# Mutations in a minibinder against a Fibrobacter very short patch repair endonuclease

The target is the very short patch repair endonuclease from Fibrobacter, possibly a single domain of the protein. Enzymes of this family nick DNA at T:G mismatches to begin their repair.

Target sequence: MAARVKKKKPMTRSQMMGAVHSENTKPEVIVRKSLFHAGFRYRLHRRDLPGTPDIFVQRYGVAIFVNGCFWHQHGCKLTSRPKSNSDFWNNKFDNNIVRDIKTQHQLSLMGIRVAVIWECSLRADARVDSALVLERLENFIKSDEETIEL

The starting design is a helical minibinder of 68 residues: SEERRREGIRFFDEAIERLMEIRKENNPEELRRLLEEVLREAGERGFLSRRFRRLLERFFRYLLERLQ

Here is the predicted structure of the unmutated complex.
């Protein structure tokens, strides 16, 4: 069962984090393993690039961000808003979104192609098979497309 | 050039700030008008690209969903 963030801040958040992984396979790890098995070479957490991409595939100039839906306010079922301290949380989410968008713009001006993968697309209960999502990522990397969001 | 790139970053960042400020008026039509004005200005100054537009439109939709 996907963790349903209902907002008591520590328990709901803790529950969501726990439900992402009873098996401990983080979304980022799922993506890394898929790319490795497909034969891609990559660097992790390049601090010298805007936004410190989770994965950078240097040969193709692709930065990959594996986004948690709550923190990056995806707008899907995993995206909830805490009911208390709403001004605090709204400001925090706004800052995160602004940072995300500015980061992607800077990467674009550097000629770096960007893939964003939302954690919800990699869950066991996702509507679309995660293997298909990962196949689309692989095809994007080998293509000339500037950006994809999965 | 590096100067041009820095100018483009500054223009985009300022556009984000303008959208953040005007959303306080809680008026979808004003928000949309500002988006269209920024896109036109970007075109006139040579900063408009497909990526520029997509990012700004995504931010616009984020703000629109949080009105009220």
């Amino acid at each position: 069962m996907a963790a349903r963030v209902k907002k008591k801040k520590p328990m709901t958040r803790s529950q969501m984090m726990g439900a992402v992984h009873s098996e401990n396979t983080k979304p980022e790890v799922i993506v890394r393993k898929s790319l490795f098995h497909a034969g891609f070479r990559y660097r992790l957490h390049r601090r010298d690039l805007p936004g410190t991409p989770d994965i950078f595939v240097q040969r193709y100039g692709v930065a990959i961000f594996v986004n948690g839906c709550f923190w990056h306010q995806h707008g899907c079922k995993l995206t909830s808003r805490p009911k208390s301290n709403s001004d605090f949380w709204n400001n925090k989410f706004d800052n995160n979104i602004v940072r995300d968008i500015k980061t992607q713009h800077q990467l674009s001006l550097m000629g770096i192609r960007v893939a964003v993968i939302w954690e919800c697309s990699l869950r066991a209960d996702a509507r679309v098979d995660s293997a298909l999502v990962l196949e689309r990522l692989e095809n994007f990397i080998k293509s000339d497309e500037e950006t994809i969001e999965l | 050039s590096e100067e041009r790139r820095r100018e483009g970053i500054r223009f985009f960042d300022e556009a984000i700030e303008r959208l953040m400020e005007i959303r306080k008026e809680n008026n979808p039509e004003e928000l949309r008008r500002l988006l269209e004005e920024v896109l036109r200005e970007a075109g006139e100054r040579g900063f408009l690209s497909r990526r520029f537009r997509r990012l700004l439109e995504r931010f616009f939709r984020y703000l629109l969903e949080r009105l009220q």

The site centers on a helical stretch of the target from Asn90 to Met110, where hydrophobic Ile97, Val98, Ile101 and Leu109 lie among polar residues such as Asp94, Lys102 and Gln104. Arg81 in a loop and Thr147 and Glu149 in a strand border it. The binder meets this surface with its first and third helices.

All structures and outcomes described here are computed, not measured, and come from evaluating the interface of predicted complexes. Each trial is compared with the working design, the best one up to that point.

## Trial 1: I9T

I9T leaves predicted affinity essentially unchanged. On the binder's first helix, Ile9 rests against the target's Gln106 and Leu109, whereas the smaller, more polar threonine reaches only Gln106. Elsewhere, binder Met20 picks up target Val98, and binder Arg66 gains a contact with Asn90 while losing its hydrogen bond to Gln73. The contact between position 9 and Leu109 appears dispensable, but the mutation offers no advantage and is not kept.

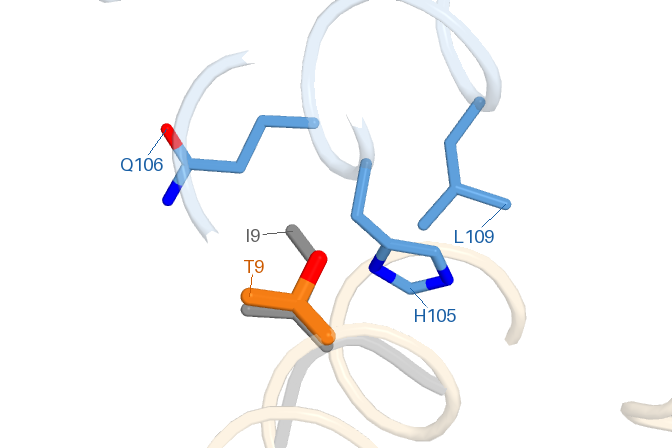
I9T beside target His105, Gln106 and Leu109, with the old side chain in gray, the new one in orange and target residues in blue. Dashes in these pictures mark polar contacts in a single prediction; a bond that most other predictions lack is treated as absent in the text.

## Trial 2: L55M

With L55M, predicted affinity decreases. Leu55, on the binder's third helix, sits against the target's Ile101, Gln104 and His105. Methionine keeps the two polar neighbors but loses Ile101, and binder Phe12 loses Lys102, although Met20 gains Val98. The flexible, unbranched chain probably fits this spot less snugly than leucine, which stays.

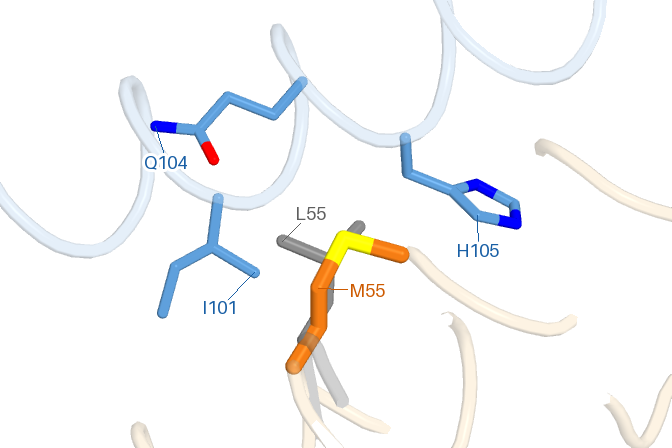
L55M with target Ile101, Gln104 and His105.

## Trial 3: R5I/Y62R

R5I/Y62R brings a large decrease in predicted affinity, and the complex can no longer be modelled with confidence. In the working design, Arg5 lies against target Leu109 at one end of the site. Toward the other end, Tyr62 hydrogen-bonds to target Asp94 and also contacts Ile97. Losing a ring that serves both a polar and a hydrophobic neighbor could be costly, but the two mutations cannot be separated here, and both are discarded.

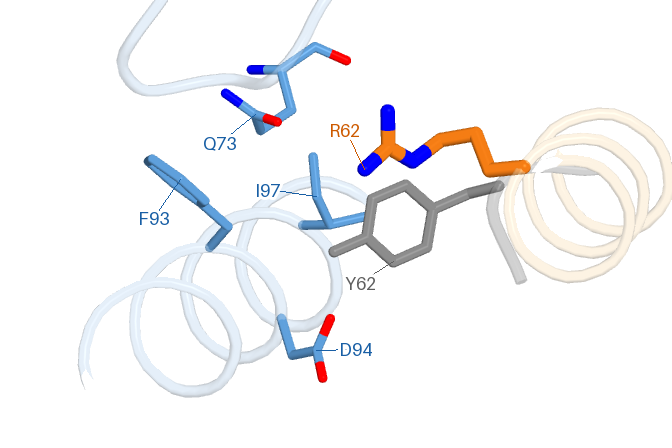
Y62R laid onto the working design's pose, with target Gln73, Phe93, Asp94 and Ile97.

## Trial 4: D13E/L55I

Predicted affinity decreases with D13E/L55I. Both mutations are conservative and retain their partners on the target: Glu13 still meets Lys102, and Ile55 still meets Ile101, Gln104 and His105. Nearby, binder Ile9 loses Gln106, and binder Ile16 exchanges Lys102 for Ile101. A longer acid or a branch closer to the backbone may shift how the helices sit, though neither can be singled out. The working design is unchanged.

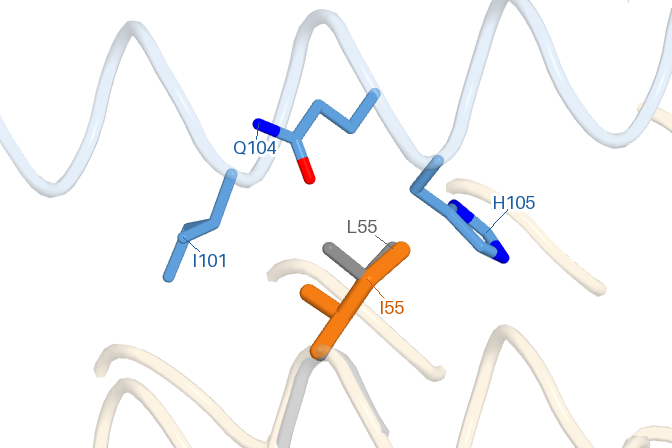
L55I with target Ile101, Gln104 and His105.

## Trial 5: F59H/R66S

The pair F59H/R66S decreases predicted affinity sharply and yields no reliable binding pose. Both positions lie on the third helix. Phe59 covers the target's Ile97, Val98 and Ile101, while Arg66 contacts Arg81 and hydrogen-bonds to Gln73 and Asn90. Histidine would bring polar atoms to a hydrophobic patch, and serine is probably too short to reach the arginine's partners. Either could contribute, and neither is retained.

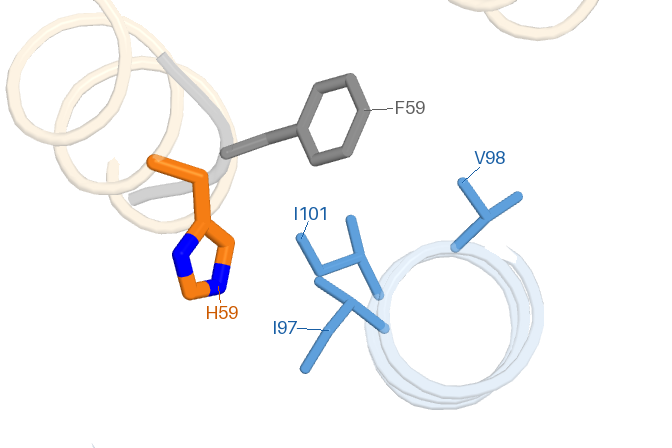
F59H placed on the working design's pose, with target Ile97, Val98 and Ile101.

## Trial 6: Y62R/R66T

For Y62R/R66T, the outcome is a decrease in predicted affinity. Arg62 keeps the contact with target Ile97, but it hydrogen-bonds to the backbone of His72 instead of to Asp94. Thr66 only grazes Arg81 and makes neither of the old hydrogen bonds. On the first helix, Ile16 gains Ile101 and Met20 gains Val98, while Phe12 loses Lys102.

Arginine at position 62 is thus compatible with a modelled complex, but its new bond apparently does not make up for what the two positions give away. The pair is set aside.

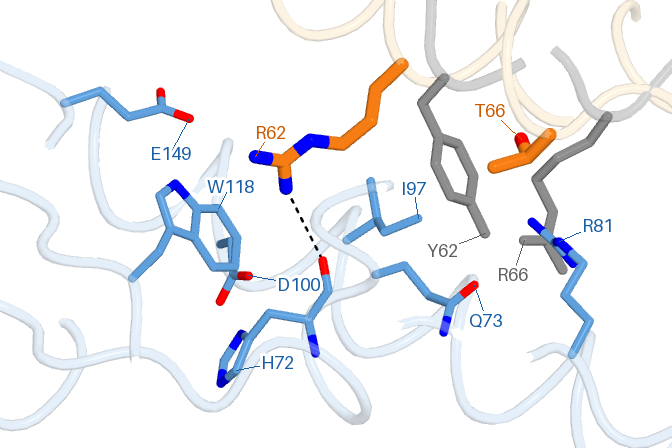
Y62R/R66T among target residues including His72, Gln73, Arg81 and Ile97.

## Trial 7: F59A

F59A increases predicted affinity. The phenylalanine contacts the target's Ile97, Val98 and Ile101, whereas alanine only brushes Ile101. Other binder residues take up part of that surface, with Met20 reaching Val98 and Arg58 settling against Ile101. Arg66 loses its hydrogen bond to Gln73.

One reading is that the ring crowds the interface, and a small nonpolar residue lets its neighbors fit better. That would also be consistent with histidine, another ring, bringing no benefit in trial 5. F59A enters the working design.

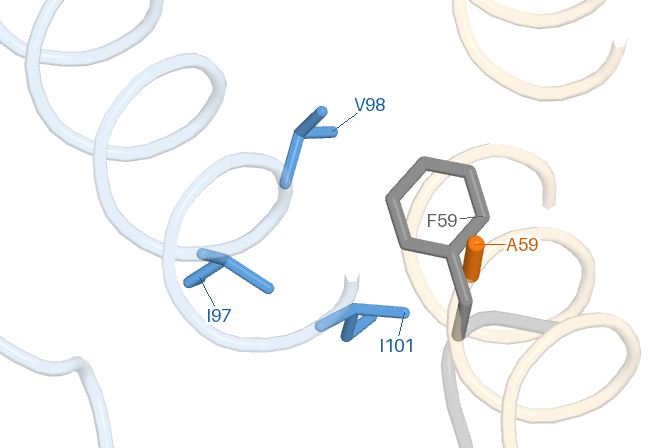
F59A with target Ile97, Val98 and Ile101.

## Trial 8: R5M/R10A

Predicted affinity increases with R5M/R10A. In the working design, Arg5 lies against target Leu109 and hydrogen-bonds to its backbone. Met5 gives up that bond but touches both Leu109 and Met110, a hydrophobic pair that plausibly suits a long, flexible, uncharged chain. Binder Arg51 also loses a hydrogen bond to Thr147.

Position 10 has no stable contact with the target before or after, although alanine could help by favoring the helix or reducing positive charge. The gain belongs to the two mutations together, and both are carried forward.

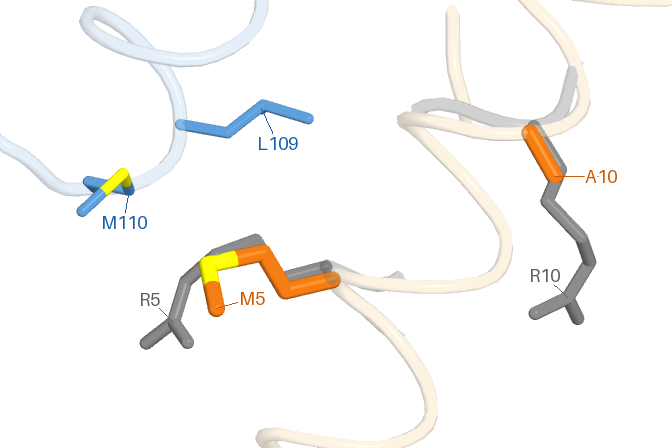
R5M/R10A with target Leu109 and Met110.

## Trial 9: I16V/R23K

I16V/R23K causes a steep decrease in predicted affinity, leaving the binder's placement uncertain. On the first helix, Ile16 contacts the target's Val98 and Lys102, and Arg23 forms a salt bridge with Asp94. Each mutation preserves the chemical class but shortens the reach, and lysine also lacks arginine's broad hydrogen-bonding group. Precise fit may matter at one or both positions, so Ile16 and Arg23 remain.

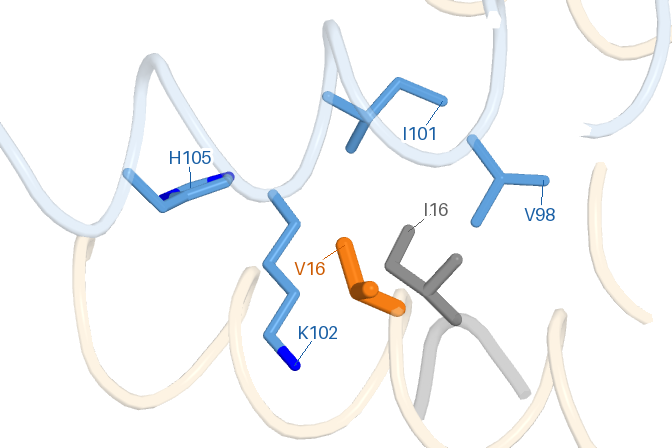
I16V with target Val98, Ile101, Lys102 and His105.

## Trial 10: D13E

On its own, D13E decreases predicted affinity greatly, and no dependable pose emerges. Binder Asp13 lies against target Lys102, and glutamate keeps the charge while adding one methylene group. The old contact does not explain so large an effect. The result suggests that D13E may have contributed to the loss in trial 4, although the background now differs. Asp13 stays.

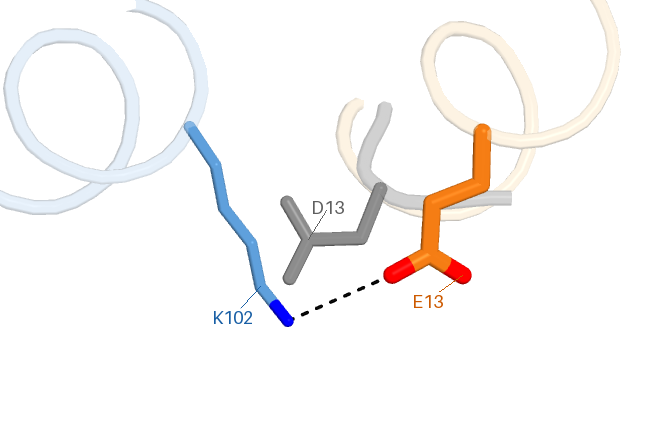
D13E with target Lys102.

## Trial 11: R66Q

A large decrease in predicted affinity follows R66Q. Binder Arg66 lies against target Arg81 despite their like charges, and the shorter, neutral glutamine hardly reaches it. Removing the repulsion might seem helpful, but arginines can stack their flat guanidinium groups, and such a contact may outweigh the charge penalty. This fits the losses in the pairs containing Ser66 and Thr66, which are shorter still. Arg66 is retained.

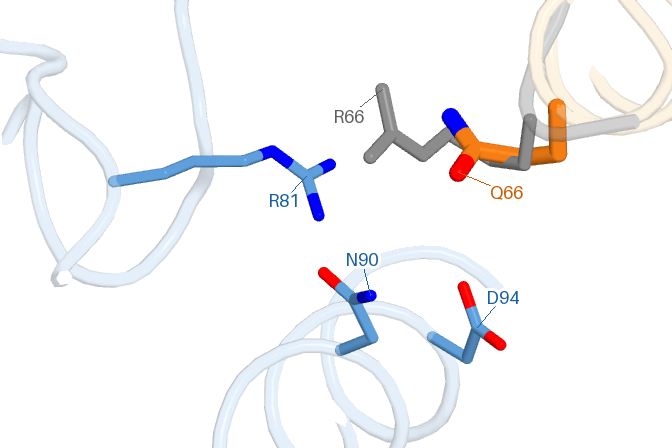
R66Q with target Arg81, Asn90 and Asp94.

## Trial 12: I9L/D13R

With I9L/D13R, predicted affinity decreases markedly and the modelled complex becomes unreliable. In the working design, Ile9 contacts target Gln106 and Asp13 contacts Lys102. Arginine would put a long, positive side chain beside that lysine. Because threonine is tolerated at position 9 and even glutamate is costly at 13, D13R is the likelier cause, but I9L is not tested alone. Neither is adopted.

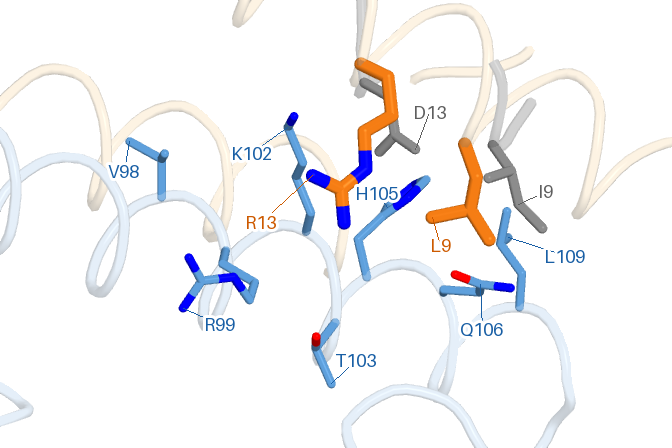
I9L/D13R overlaid on the working design's pose, with target residues including Lys102, His105, Gln106 and Leu109.

## Trial 13: K24R

K24R decreases predicted affinity. Lys24, on the first helix, has no lasting contact with the target, and arginine makes only a glancing one with Asn95. Farther away, binder Met5 loses Met110 and binder Tyr62 loses a hydrogen bond it has been making to Arg81, while Ile9 regains Leu109. The local contact does not account for the result, which may reflect a small shift of the whole binder. The lysine is kept.

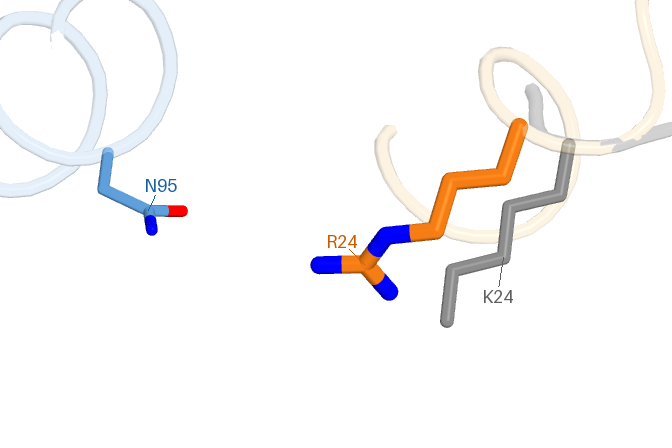
K24R with target Asn95.

## Trial 14: I9G/M20L

Predicted affinity decreases substantially with I9G/M20L, and no trustworthy pose is found. Binder Ile9 contacts target Gln106, and binder Met20 spans Asp94 and Val98. Glycine removes a side chain and tends to destabilize helices, while leucine is shorter and less adaptable than methionine. Either could unsettle the first helix, and the pair is dropped.

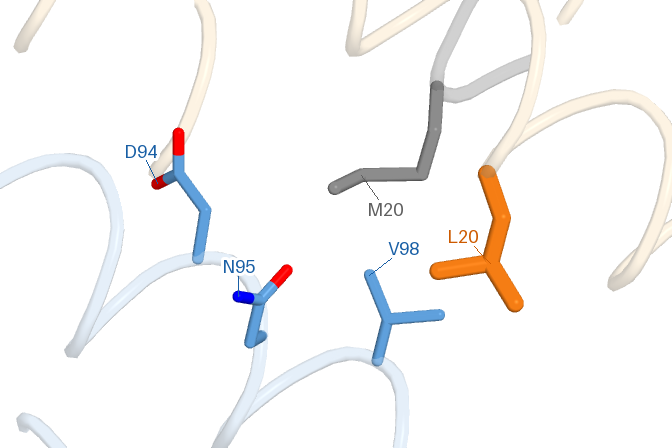
M20L with target Asp94, Asn95 and Val98.

## Trial 15: R58Y

R58Y produces a large decrease in predicted affinity. On the third helix, Arg58 both lies against target Ile101 and forms a salt bridge with Glu149. Tyrosine preserves the Ile101 contact but cannot supply the charge. Binder Met5 also loses Met110, and Ile9 gains Leu109. The missing salt bridge is the most direct explanation, and the working design keeps arginine.

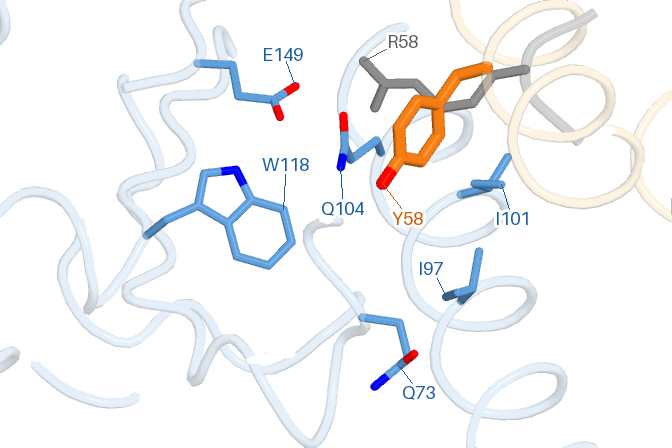
R58Y among target residues including Ile97, Ile101, Gln104 and Glu149.

## Trial 16: R58F

With R58F, predicted affinity decreases steeply. Phenylalanine contacts target Ile101 but loses the salt bridge to Glu149, this time with no changes in contacts elsewhere. Both aromatic replacements therefore suggest that covering Ile101 is not enough without the charge pairing. Arg58 remains.

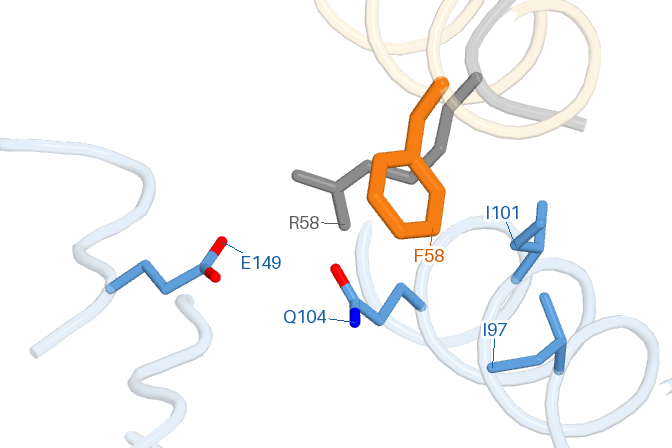
R58F with target Ile97, Ile101, Gln104 and Glu149.

## Final design

The best design is the one from trial 8, carrying R5M/R10A/F59A. Its predicted affinity is higher than that of the starting design, and its interface is modelled with confidence.

Final sequence: SEERMREGIAFFDEAIERLMEIRKENNPEELRRLLEEVLREAGERGFLSRRFRRLLERAFRYLLERLQ

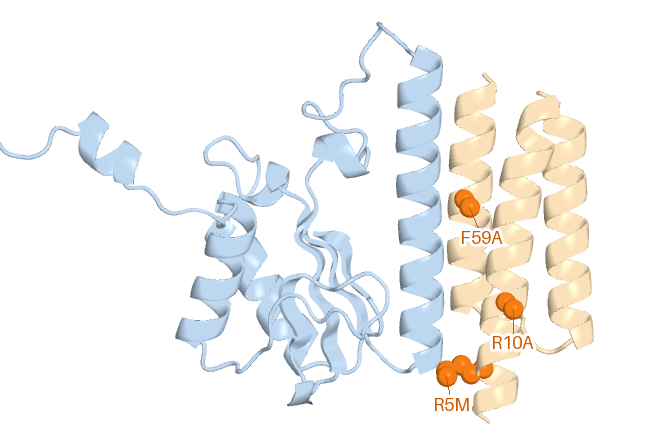
The whole final complex, with the target in pale blue, the binder in pale orange and side chains that differ from the start as orange spheres.

## What the predictions favor at this site

The predictions favor nonpolar side chains that fit closely along the target's helical stretch. Binder Phe12 and Leu55 cover Ile101 and His105, Ile16 and Met20 cover Val98, and Met5, introduced together with Ala10, reaches Leu109 and Met110. Leucine does better than methionine at 55, and alanine does better than phenylalanine at 59, even though it touches less of the target. Position 9 accepts isoleucine or threonine.

Around this core, the predictions favor keeping long polar side chains with specific partners. The clearest cases are binder Arg58, paired with target Glu149, and binder Arg66, lying against Arg81. Asp13 is preferred beside target Lys102, which also forms a salt bridge with binder Glu17. Arg23 and Tyr62 engage target Asp94, and Arg51 hydrogen-bonds to Gln104, although none of these three is mutated alone.

The changes to avoid are aromatic residues at 58, shorter neutral residues at 66, longer side chains at 13 and, more tentatively, a ring at 59. Chemical similarity is a poor guide here, since D13E, K24R and I16V/R23K all decrease predicted affinity.